An arginine on one of the target's helices stands out at this site, with an asparagine, a lysine and a glutamate from the binder gathered around it. The target is a RelE/ParE family toxin of a type II toxin-antitoxin system from Haloferuviridae.

Target sequence: MVTSYEIALHKTAERELNDLEDTKADRLRDALRDVSRHEQPTQHDKVKQLEGQRGRFRVRVGDVRAICQLDKPRVLVLKVGNRKNVYDGIDNVGDRLQA

Starting design, a 78-residue minibinder: QEYHYMSNAKSVEEAEEAARLYLEELRKAKAAGDKEGIKMYERRLSGVFYIAEFEKLSPEERAFFEEKKREFEALKAQ

Folding the sequences together gives this model.
Amino acid sequence: MVTSYEIALHKTAERELNDLEDTKADRLRDALRDVSRHEQPTQHDKVKQLEGQRGRFRVRVGDVRAICQLDKPRVLVLKVGNRKNVYDGIDNVGDRLQA
Amino acid sequence: QEYHYMSNAKSVEEAEEAARLYLEELRKAKAAGDKEGIKMYERRLSGVFYIAEFEKLSPEERAFFEEKKREFEALKAQ
Repeated sequence: MVTSYEIALHKTAERELNDLEDTKADRLRDALRDVSRHEQPTQHDKVKQLEGQRGRFRVRVGDVRAICQLDKPRVLVLKVGNRKNVYDGIDNVGDRLQA
Repeated sequence: QEYHYMSNAKSVEEAEEAARLYLEELRKAKAAGDKEGIKMYERRLSGVFYIAEFEKLSPEERAFFEEKKREFEALKAQ
């Protein structure tokens, strides 16, 4: 099966995801799968596009958020957290796009 | 900045099908010298084996993915 988008987890986001309570982590992984299978990920109902950066969006599942960058054919997951802390330092999250 | 890939397969059965398909496609891409295809299917296979680590697998399912991962590593070494 060929998918529309590949999910790429930045190492920091992966650690944050794995630090979540298991059920919350599983729900976020499932949501990321659903978003990546959508023909237009940023139009998915769990997605809100973020202002100021083209292709930057967040995926929300309950209290959990993932900050993502659409980089066709990939969805880059840059940060994971809850609604209270996921936006901390968000102005610098783009640094995670550099090799 | 290092990224790890995660498969979007929604079941163990779907992940098994993905492993078979992507190994076949990787073999074809290597035979054709298709550098972009090689990169794409290596990423996709890495994602399949990554998500298998989070699933509760039967011994048979685990053996399947271990064998497919061995095949993948052999192809990468070529």

All structures and binding outcomes here are computed predictions, not measurements.

The binder's strand, Tyr3 to Met6, pairs with the target strand carrying Ile7 and Leu9. The following loop and first helix meet that arginine, target Arg37, while the second helix reaches target Glu6, Glu14 and Arg29. Each variant is built on the best design so far, called the parent. Residues belong to the binder unless marked as the target's.

## Variant 1: position 44

As a result of changing Arg44 to Asp, predicted affinity decreases sharply. Arg44, on the second helix, forms a salt bridge with target Glu6. Aspartate would put negative charge near negative charge, which may be why the model no longer places the binder reliably. The edit is dropped.

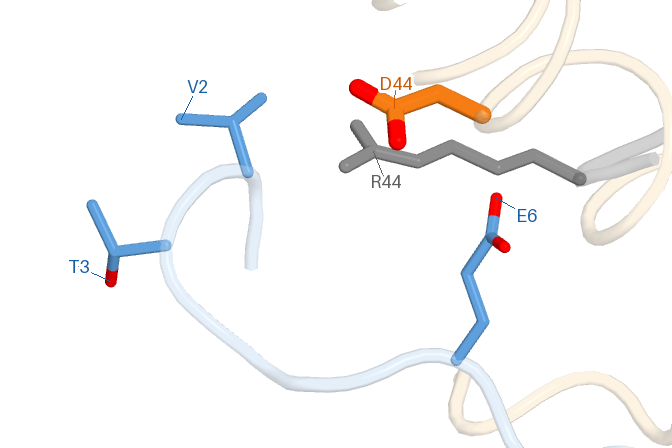
Arg44 to Asp, with the old side chain gray, the new one orange, and target Val2, Thr3 and Glu6 blue. Each close-up shows one of several predicted models, with close polar atoms joined by dashes; some don't hold up in repeat predictions, and the text doesn't count them.

## Variant 2: positions 10, 14 and 44

From what the model says, combining Lys10 to Asp, Glu14 to Tyr and Arg44 to Lys likely diminishes binding greatly. The original residues form salt bridges with target Asp34, Arg37 and Glu6, respectively. No dependable complex emerges, and the blame cannot be divided among the edits. The parent stays.

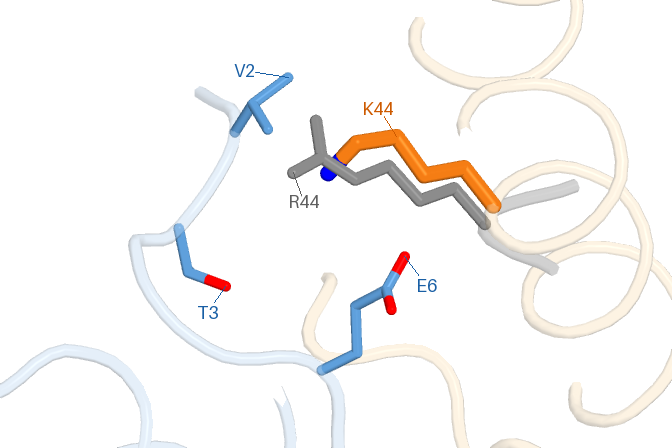
Arg44 to Lys, near target Val2, Thr3 and Glu6.

## Variant 3: position 5

Introduced into the parent, Tyr5 to Phe produces no net change in predicted binding. The ring still lies against target Glu6, Ala8 and Arg74, but the hydrogen bond to that arginine goes with the hydroxyl, suggesting the bond adds little. Tyr5 is retained.

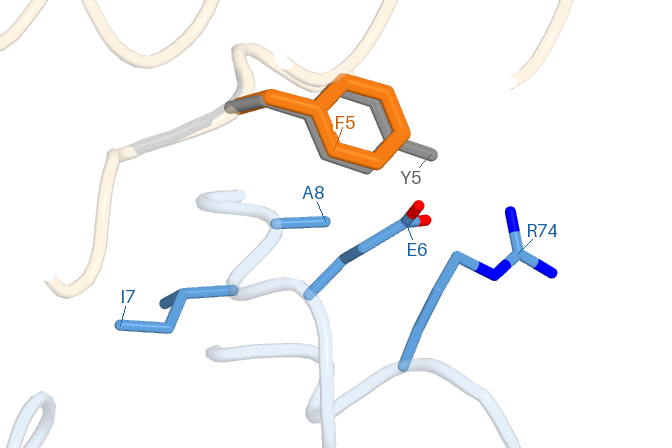
Tyr5 to Phe, with target Glu6, Ile7, Ala8 and Arg74.

## Variant 4: positions 8, 10 and 44

Together, Asn8 to Tyr, Lys10 to Trp and Arg44 to Gln are predicted to weaken binding severely. In the parent, Asn8 hydrogen-bonds to target Ser36, and the other two pair with acidic residues. Added loop bulk and lost charge could each explain why no convincing complex forms. None is kept.

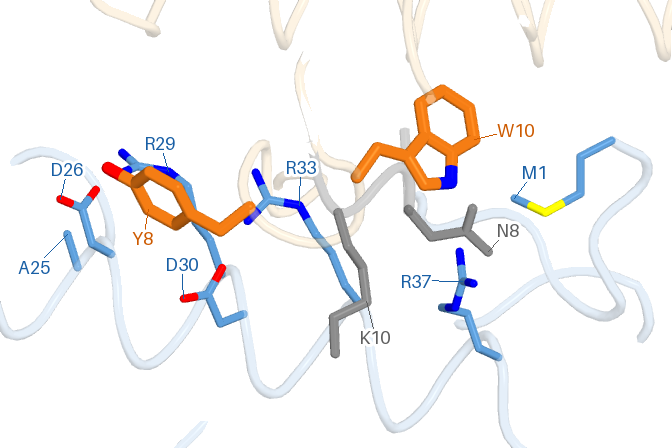
Asn8 to Tyr and Lys10 to Trp, laid onto the parent's pose, with target Arg29, Asp30, Arg33 and Arg37.

## Variant 5: position 14

With Glu14 to Ser, computed affinity falls steeply. Glu14 reaches from the first helix to form a salt bridge with target Arg37. Serine is short and neutral, and the binder's placement becomes uncertain, so this charge pair probably acts as an anchor. Glu14 stays.

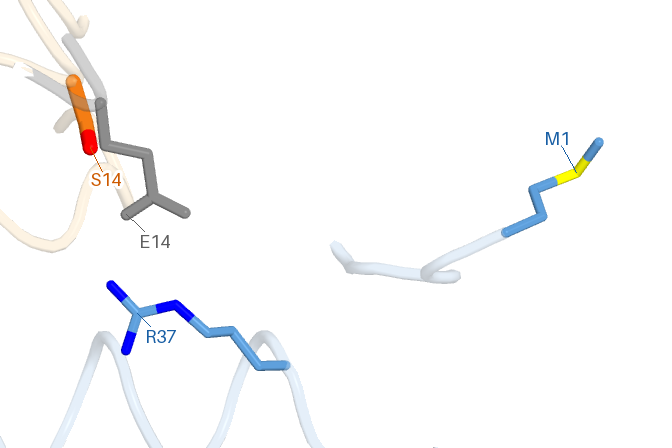
Glu14 to Ser, with target Met1 and Arg37.

## Variant 6: position 4

According to the model, His4 to Ile likely enhances binding. The backbone hydrogen bond with target Leu9 persists. The side chain gives up a hydrogen bond to target Glu14 but now rests against both that residue and target Lys11. Isoleucine's branched shape favors strands and may suit the carbon stems of those charged neighbors. This variant becomes the parent.

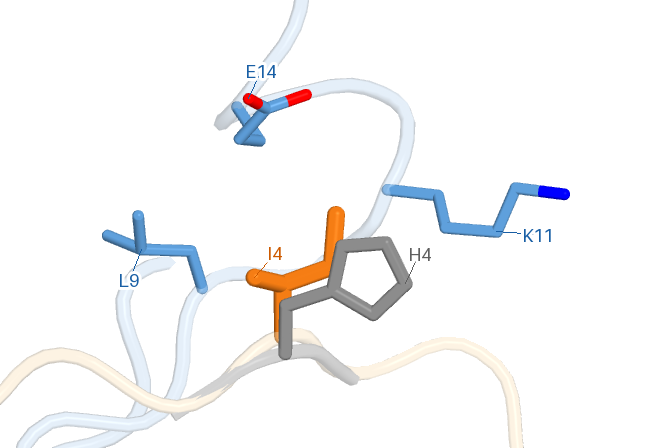
His4 to Ile, beside target Leu9, Lys11 and Glu14.

## Variant 7: position 2

Placed in the new parent, Glu2 to Asn leaves modelled binding about the same. The salt bridge and side-chain packing with target Lys11 disappear, while the backbone hydrogen bond remains and Gln1 gains another to that lysine. The charge pair seems dispensable, but the parent is unchanged.

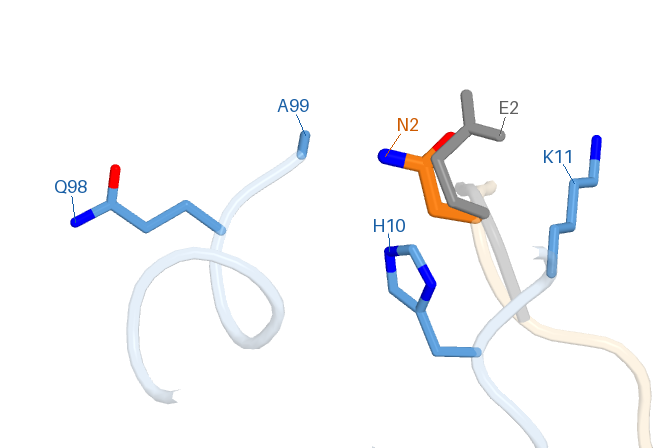
Glu2 to Asn, with target His10, Lys11, Gln98 and Ala99.

## Variant 8: positions 2, 10 and 53

Glu2 to Asn, Lys10 to Gln and Glu53 to Lys are jointly predicted to strengthen binding. Lys10 pairs with target Asp34 but sits near the like charge of target Arg37; neutral glutamine loses the pairing and hydrogen-bonds to the arginine. Glu55 also gains a salt bridge with target Arg33.

Since Asn2 alone changes little and Lys53 makes no lasting contact, Gln10 is the likeliest contributor, though it is not tested alone. All three edits carry forward.

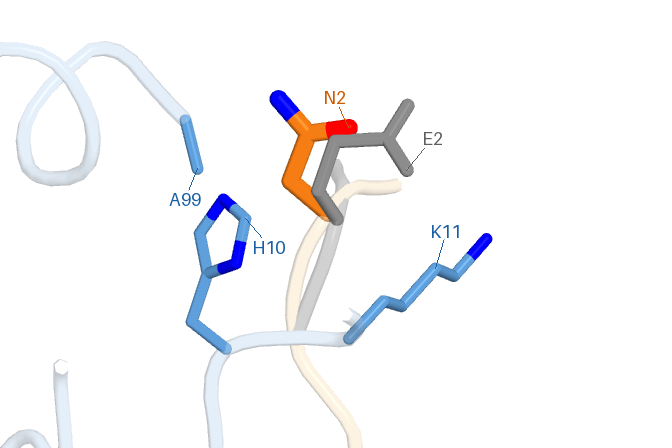
Glu2 to Asn, with target His10, Lys11 and Ala99.

## Variant 9: positions 2, 7 and 51

As a result of Asn2 to Asp, Ser7 to Arg and Ile51 to Ala, expected affinity drops sharply. Asp2 restores a salt bridge with target Lys11, and Ala51 still grazes target Arg33. Arg7 finds no stable partner, and Asn8 loses its backbone hydrogen bond to target Arg37. Positive charge may unsettle this loop among the target's arginines, but the edits are confounded. The variant is discarded.

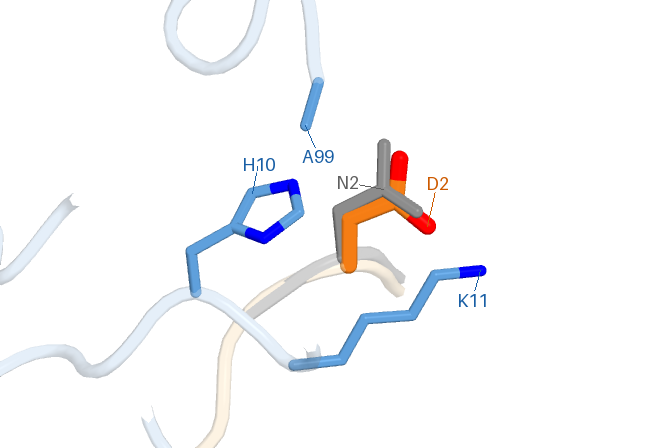
Asn2 to Asp, near target His10, Lys11 and Ala99.

## Variant 10: positions 4, 9 and 55

The model suggests that Ile4 to Leu, Ala9 to Lys and Glu55 to Asp together greatly diminish binding. Leu4 loses contact with target Lys11, Lys9 brings positive charge close to target Arg37, and the shorter Asp55 no longer pairs with target Arg33. Any of these could contribute, and none is kept.

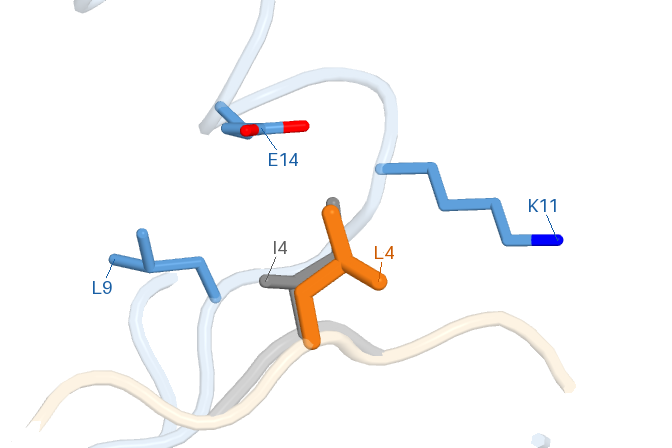
Ile4 to Leu, beside target Leu9, Lys11 and Glu14.

## Variant 11: positions 5, 7 and 54

Introduced into the parent, Tyr5 to Asn, Ser7 to Phe and Phe54 to Asp produce a large predicted loss in binding. The rings that lay against target Ala8 and Arg74 (Tyr5) and target Arg29 (Phe54) are gone, and the binder moves on the target. Phe7's backbone hydrogen bond to target Arg33 apparently cannot compensate. The parent stands.

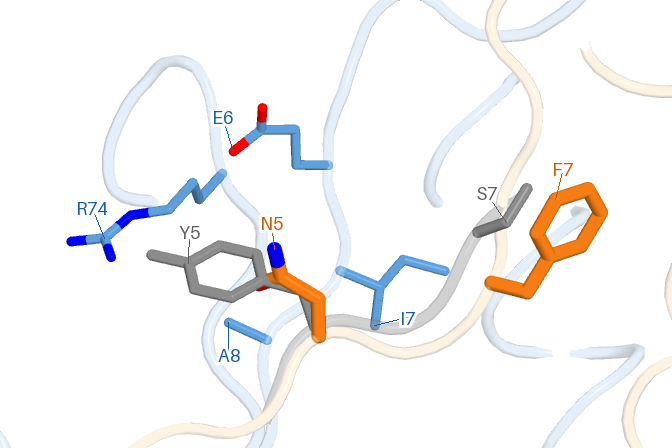
Tyr5 to Asn and Ser7 to Phe, with target Glu6, Ile7, Ala8 and Arg74.

## Variant 12: position 1

Gln1 to Asp is predicted to leave binding essentially unchanged. Both residues hydrogen-bond to target Lys11 through the backbone, which plausibly makes the side chain secondary. Gln1 remains.

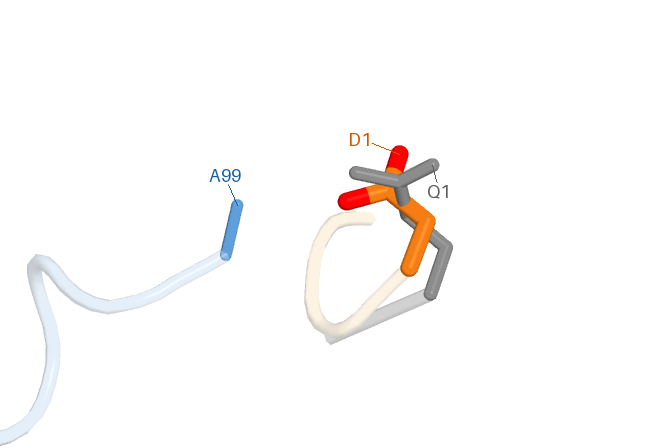
Gln1 to Asp, near target Ala99.

## Variant 13: position 16

After Glu16 to Lys, computed affinity holds. Neither residue at this first-helix position has a persistent target contact, which likely explains why even a charge reversal is tolerated. The edit is not adopted.

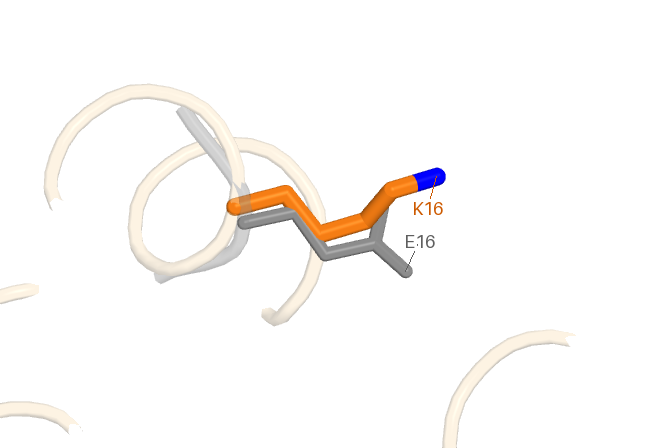
Glu16 to Lys, with no target residue close enough to draw.

## Variant 14: position 6

From what the model says, Met6 to Trp likely weakens binding greatly. Met6 nestles among target Ile7, Leu9, Arg29 and Leu32. Tryptophan keeps these neighbors and adds target Leu17, but Ala9 and Glu55 lose their bonds to target Arg33, and Tyr50 leaves target Leu9. The large ring seems to fit at the expense of the surrounding interface. Met6 stays.

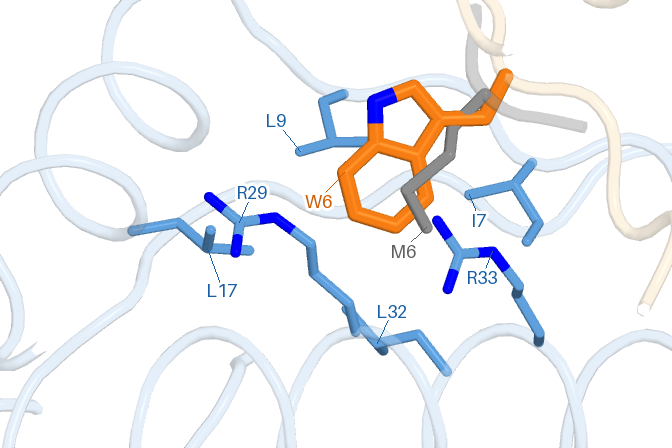
Met6 to Trp, among target Ile7, Leu9, Leu17, Arg29, Leu32 and Arg33.

## Variant 15: positions 1, 7 and 54

Built into the parent, Gln1 to Tyr, Ser7 to Trp and Phe54 to Gln produce a steep loss in modelled binding. No trustworthy arrangement remains to inspect. Crowding at the small Ser7 and removal of the Phe54 ring from target Arg29 are both possible causes. All are dropped.

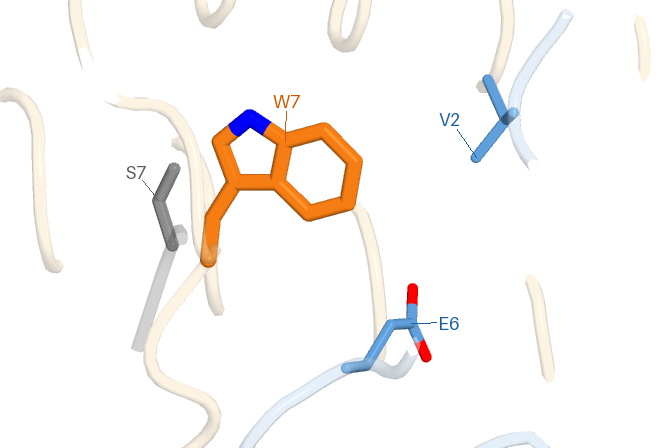
Ser7 to Trp, with target Val2 and Glu6.

## Variant 16: positions 6, 8 and 54

Met6 to Ile, Asn8 to Gln and Phe54 to Trp are together predicted to weaken binding severely. Ile6 no longer reaches target Arg29 or Leu32. Gln8 bonds to the backbone of target Tyr5 but leaves target Arg33 and Arg37, and Gln10 loses its hydrogen bond to the latter. Trp54's added contact with target Arg33 appears insufficient to offset this. The parent stays.

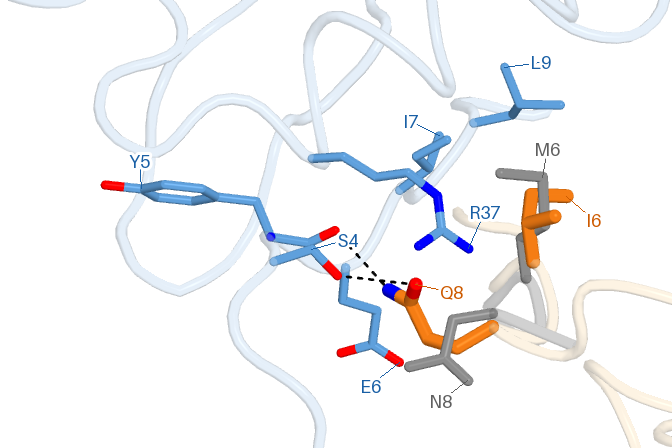
Asn8 to Gln and Met6 to Ile, with the old binder laid onto the new pose, near target Tyr5, Ile7, Leu9 and Arg37.

## Variant 17: position 9

As a result of Ala9 to Trp, predicted affinity decreases. This loop residue keeps its backbone hydrogen bond to target Arg33, and some packing is gained elsewhere, so the contacts do not explain the loss. Ala9 is retained.

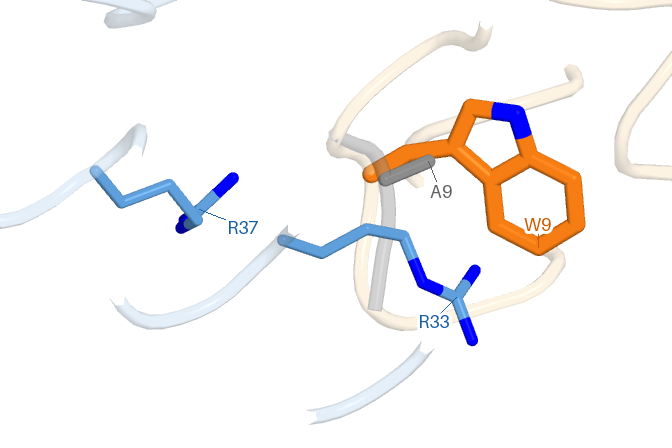
Ala9 to Trp, beside target Arg33 and Arg37.

## Variant 18: positions 4, 10 and 51

By the model's account, Ile4 to Val, Gln10 to Phe and Ile51 to Gln likely diminish binding. Val4 trades packing against target Lys11 for target Leu9, and Gln51 hydrogen-bonds to target Arg33. Phe10 spreads over target Asp30, Arg33 and Arg37 but cannot supply glutamine's hydrogen bond. The losses may outweigh the gains, though no edit is isolated. None carries forward.

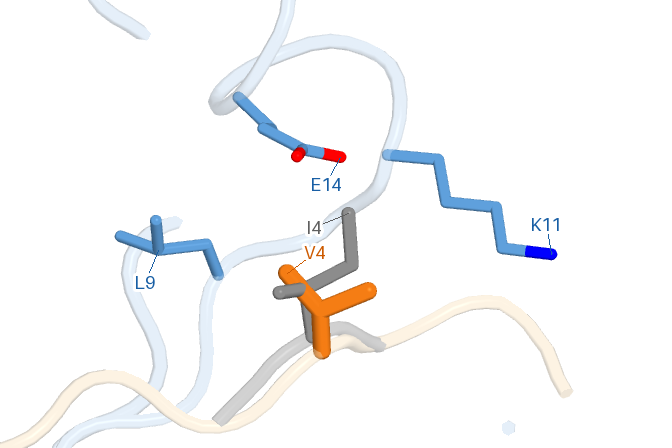
Ile4 to Val, beside target Leu9, Lys11 and Glu14.

## Variant 19: position 51

Introduced alone into the parent, Ile51 to Ala produces a predicted gain in binding. Both residues merely brush target Arg33 from the second helix. Elsewhere, Tyr3 gains contact with target Leu78, Ser7 replaces Ala9 in bonding to target Arg33, and Met6 loses target Leu9 and Leu32. A smaller side chain may let the binder settle differently, but these mixed changes give no clear explanation.

The edit is kept. Its effect here suggests that variant 9 suffers from its other edits, or from the combination.

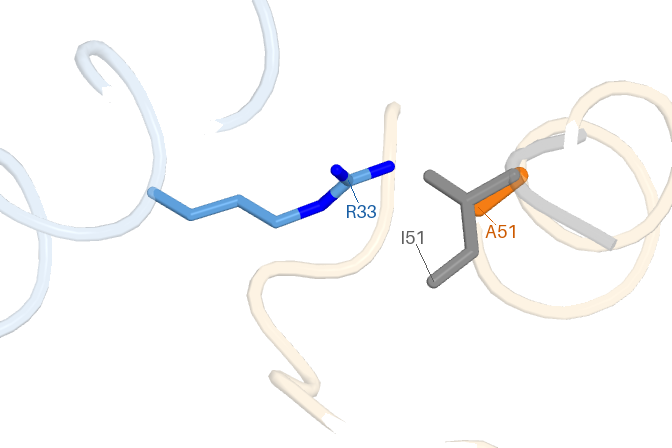
Ile51 to Ala, near target Arg33.

## The resulting design

Variant 19 is the best overall and is predicted to bind far better than the starting design. It carries Glu2 to Asn, His4 to Ile, Lys10 to Gln, Ile51 to Ala and Glu53 to Lys.

Final sequence: QNYIYMSNAQSVEEAEEAARLYLEELRKAKAAGDKEGIKMYERRLSGVFYAAKFEKLSPEERAFFEEKKREFEALKAQ

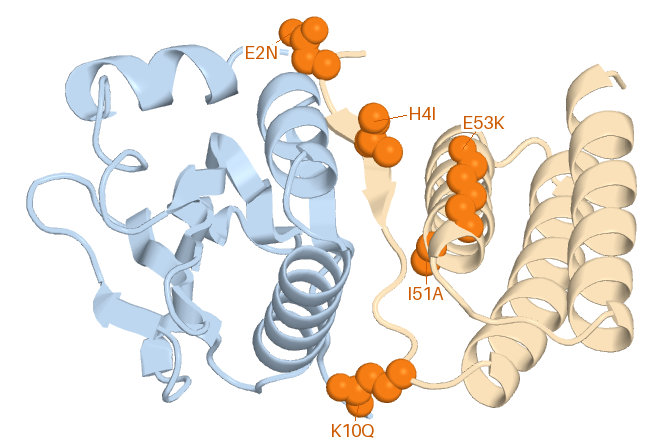
The final complex, with the target pale blue, the binder pale orange and side chains that differ from the start as orange spheres.

## What this target wants

The predictions favor a strand paired along target Ile7 to Leu9 and carrying well-fitted, largely hydrophobic side chains: isoleucine at position 4, tyrosine or phenylalanine at 5, and flexible methionine at 6. Tyr3, Tyr50 and Phe54 supply further aromatic packing, although none is tested alone.

Around the strand, they favor complementary charge and hydrogen bonding. Target Arg37 is best met by an acidic Glu14 with neutral, polar Asn8 and Gln10, and target Glu6 by Arg44 alongside the untested Arg43. Small residues are preferred at 9 and 51, and perhaps at 7, while positions 1, 2 and 16 tolerate the single edits tried.

The predictions argue against removing the charge at 14, reversing it at 44, or putting tryptophan at 6 or 9. Less certainly, since the evidence comes from combined edits, they also disfavor positive charge in the loop facing target Arg33 and Arg37.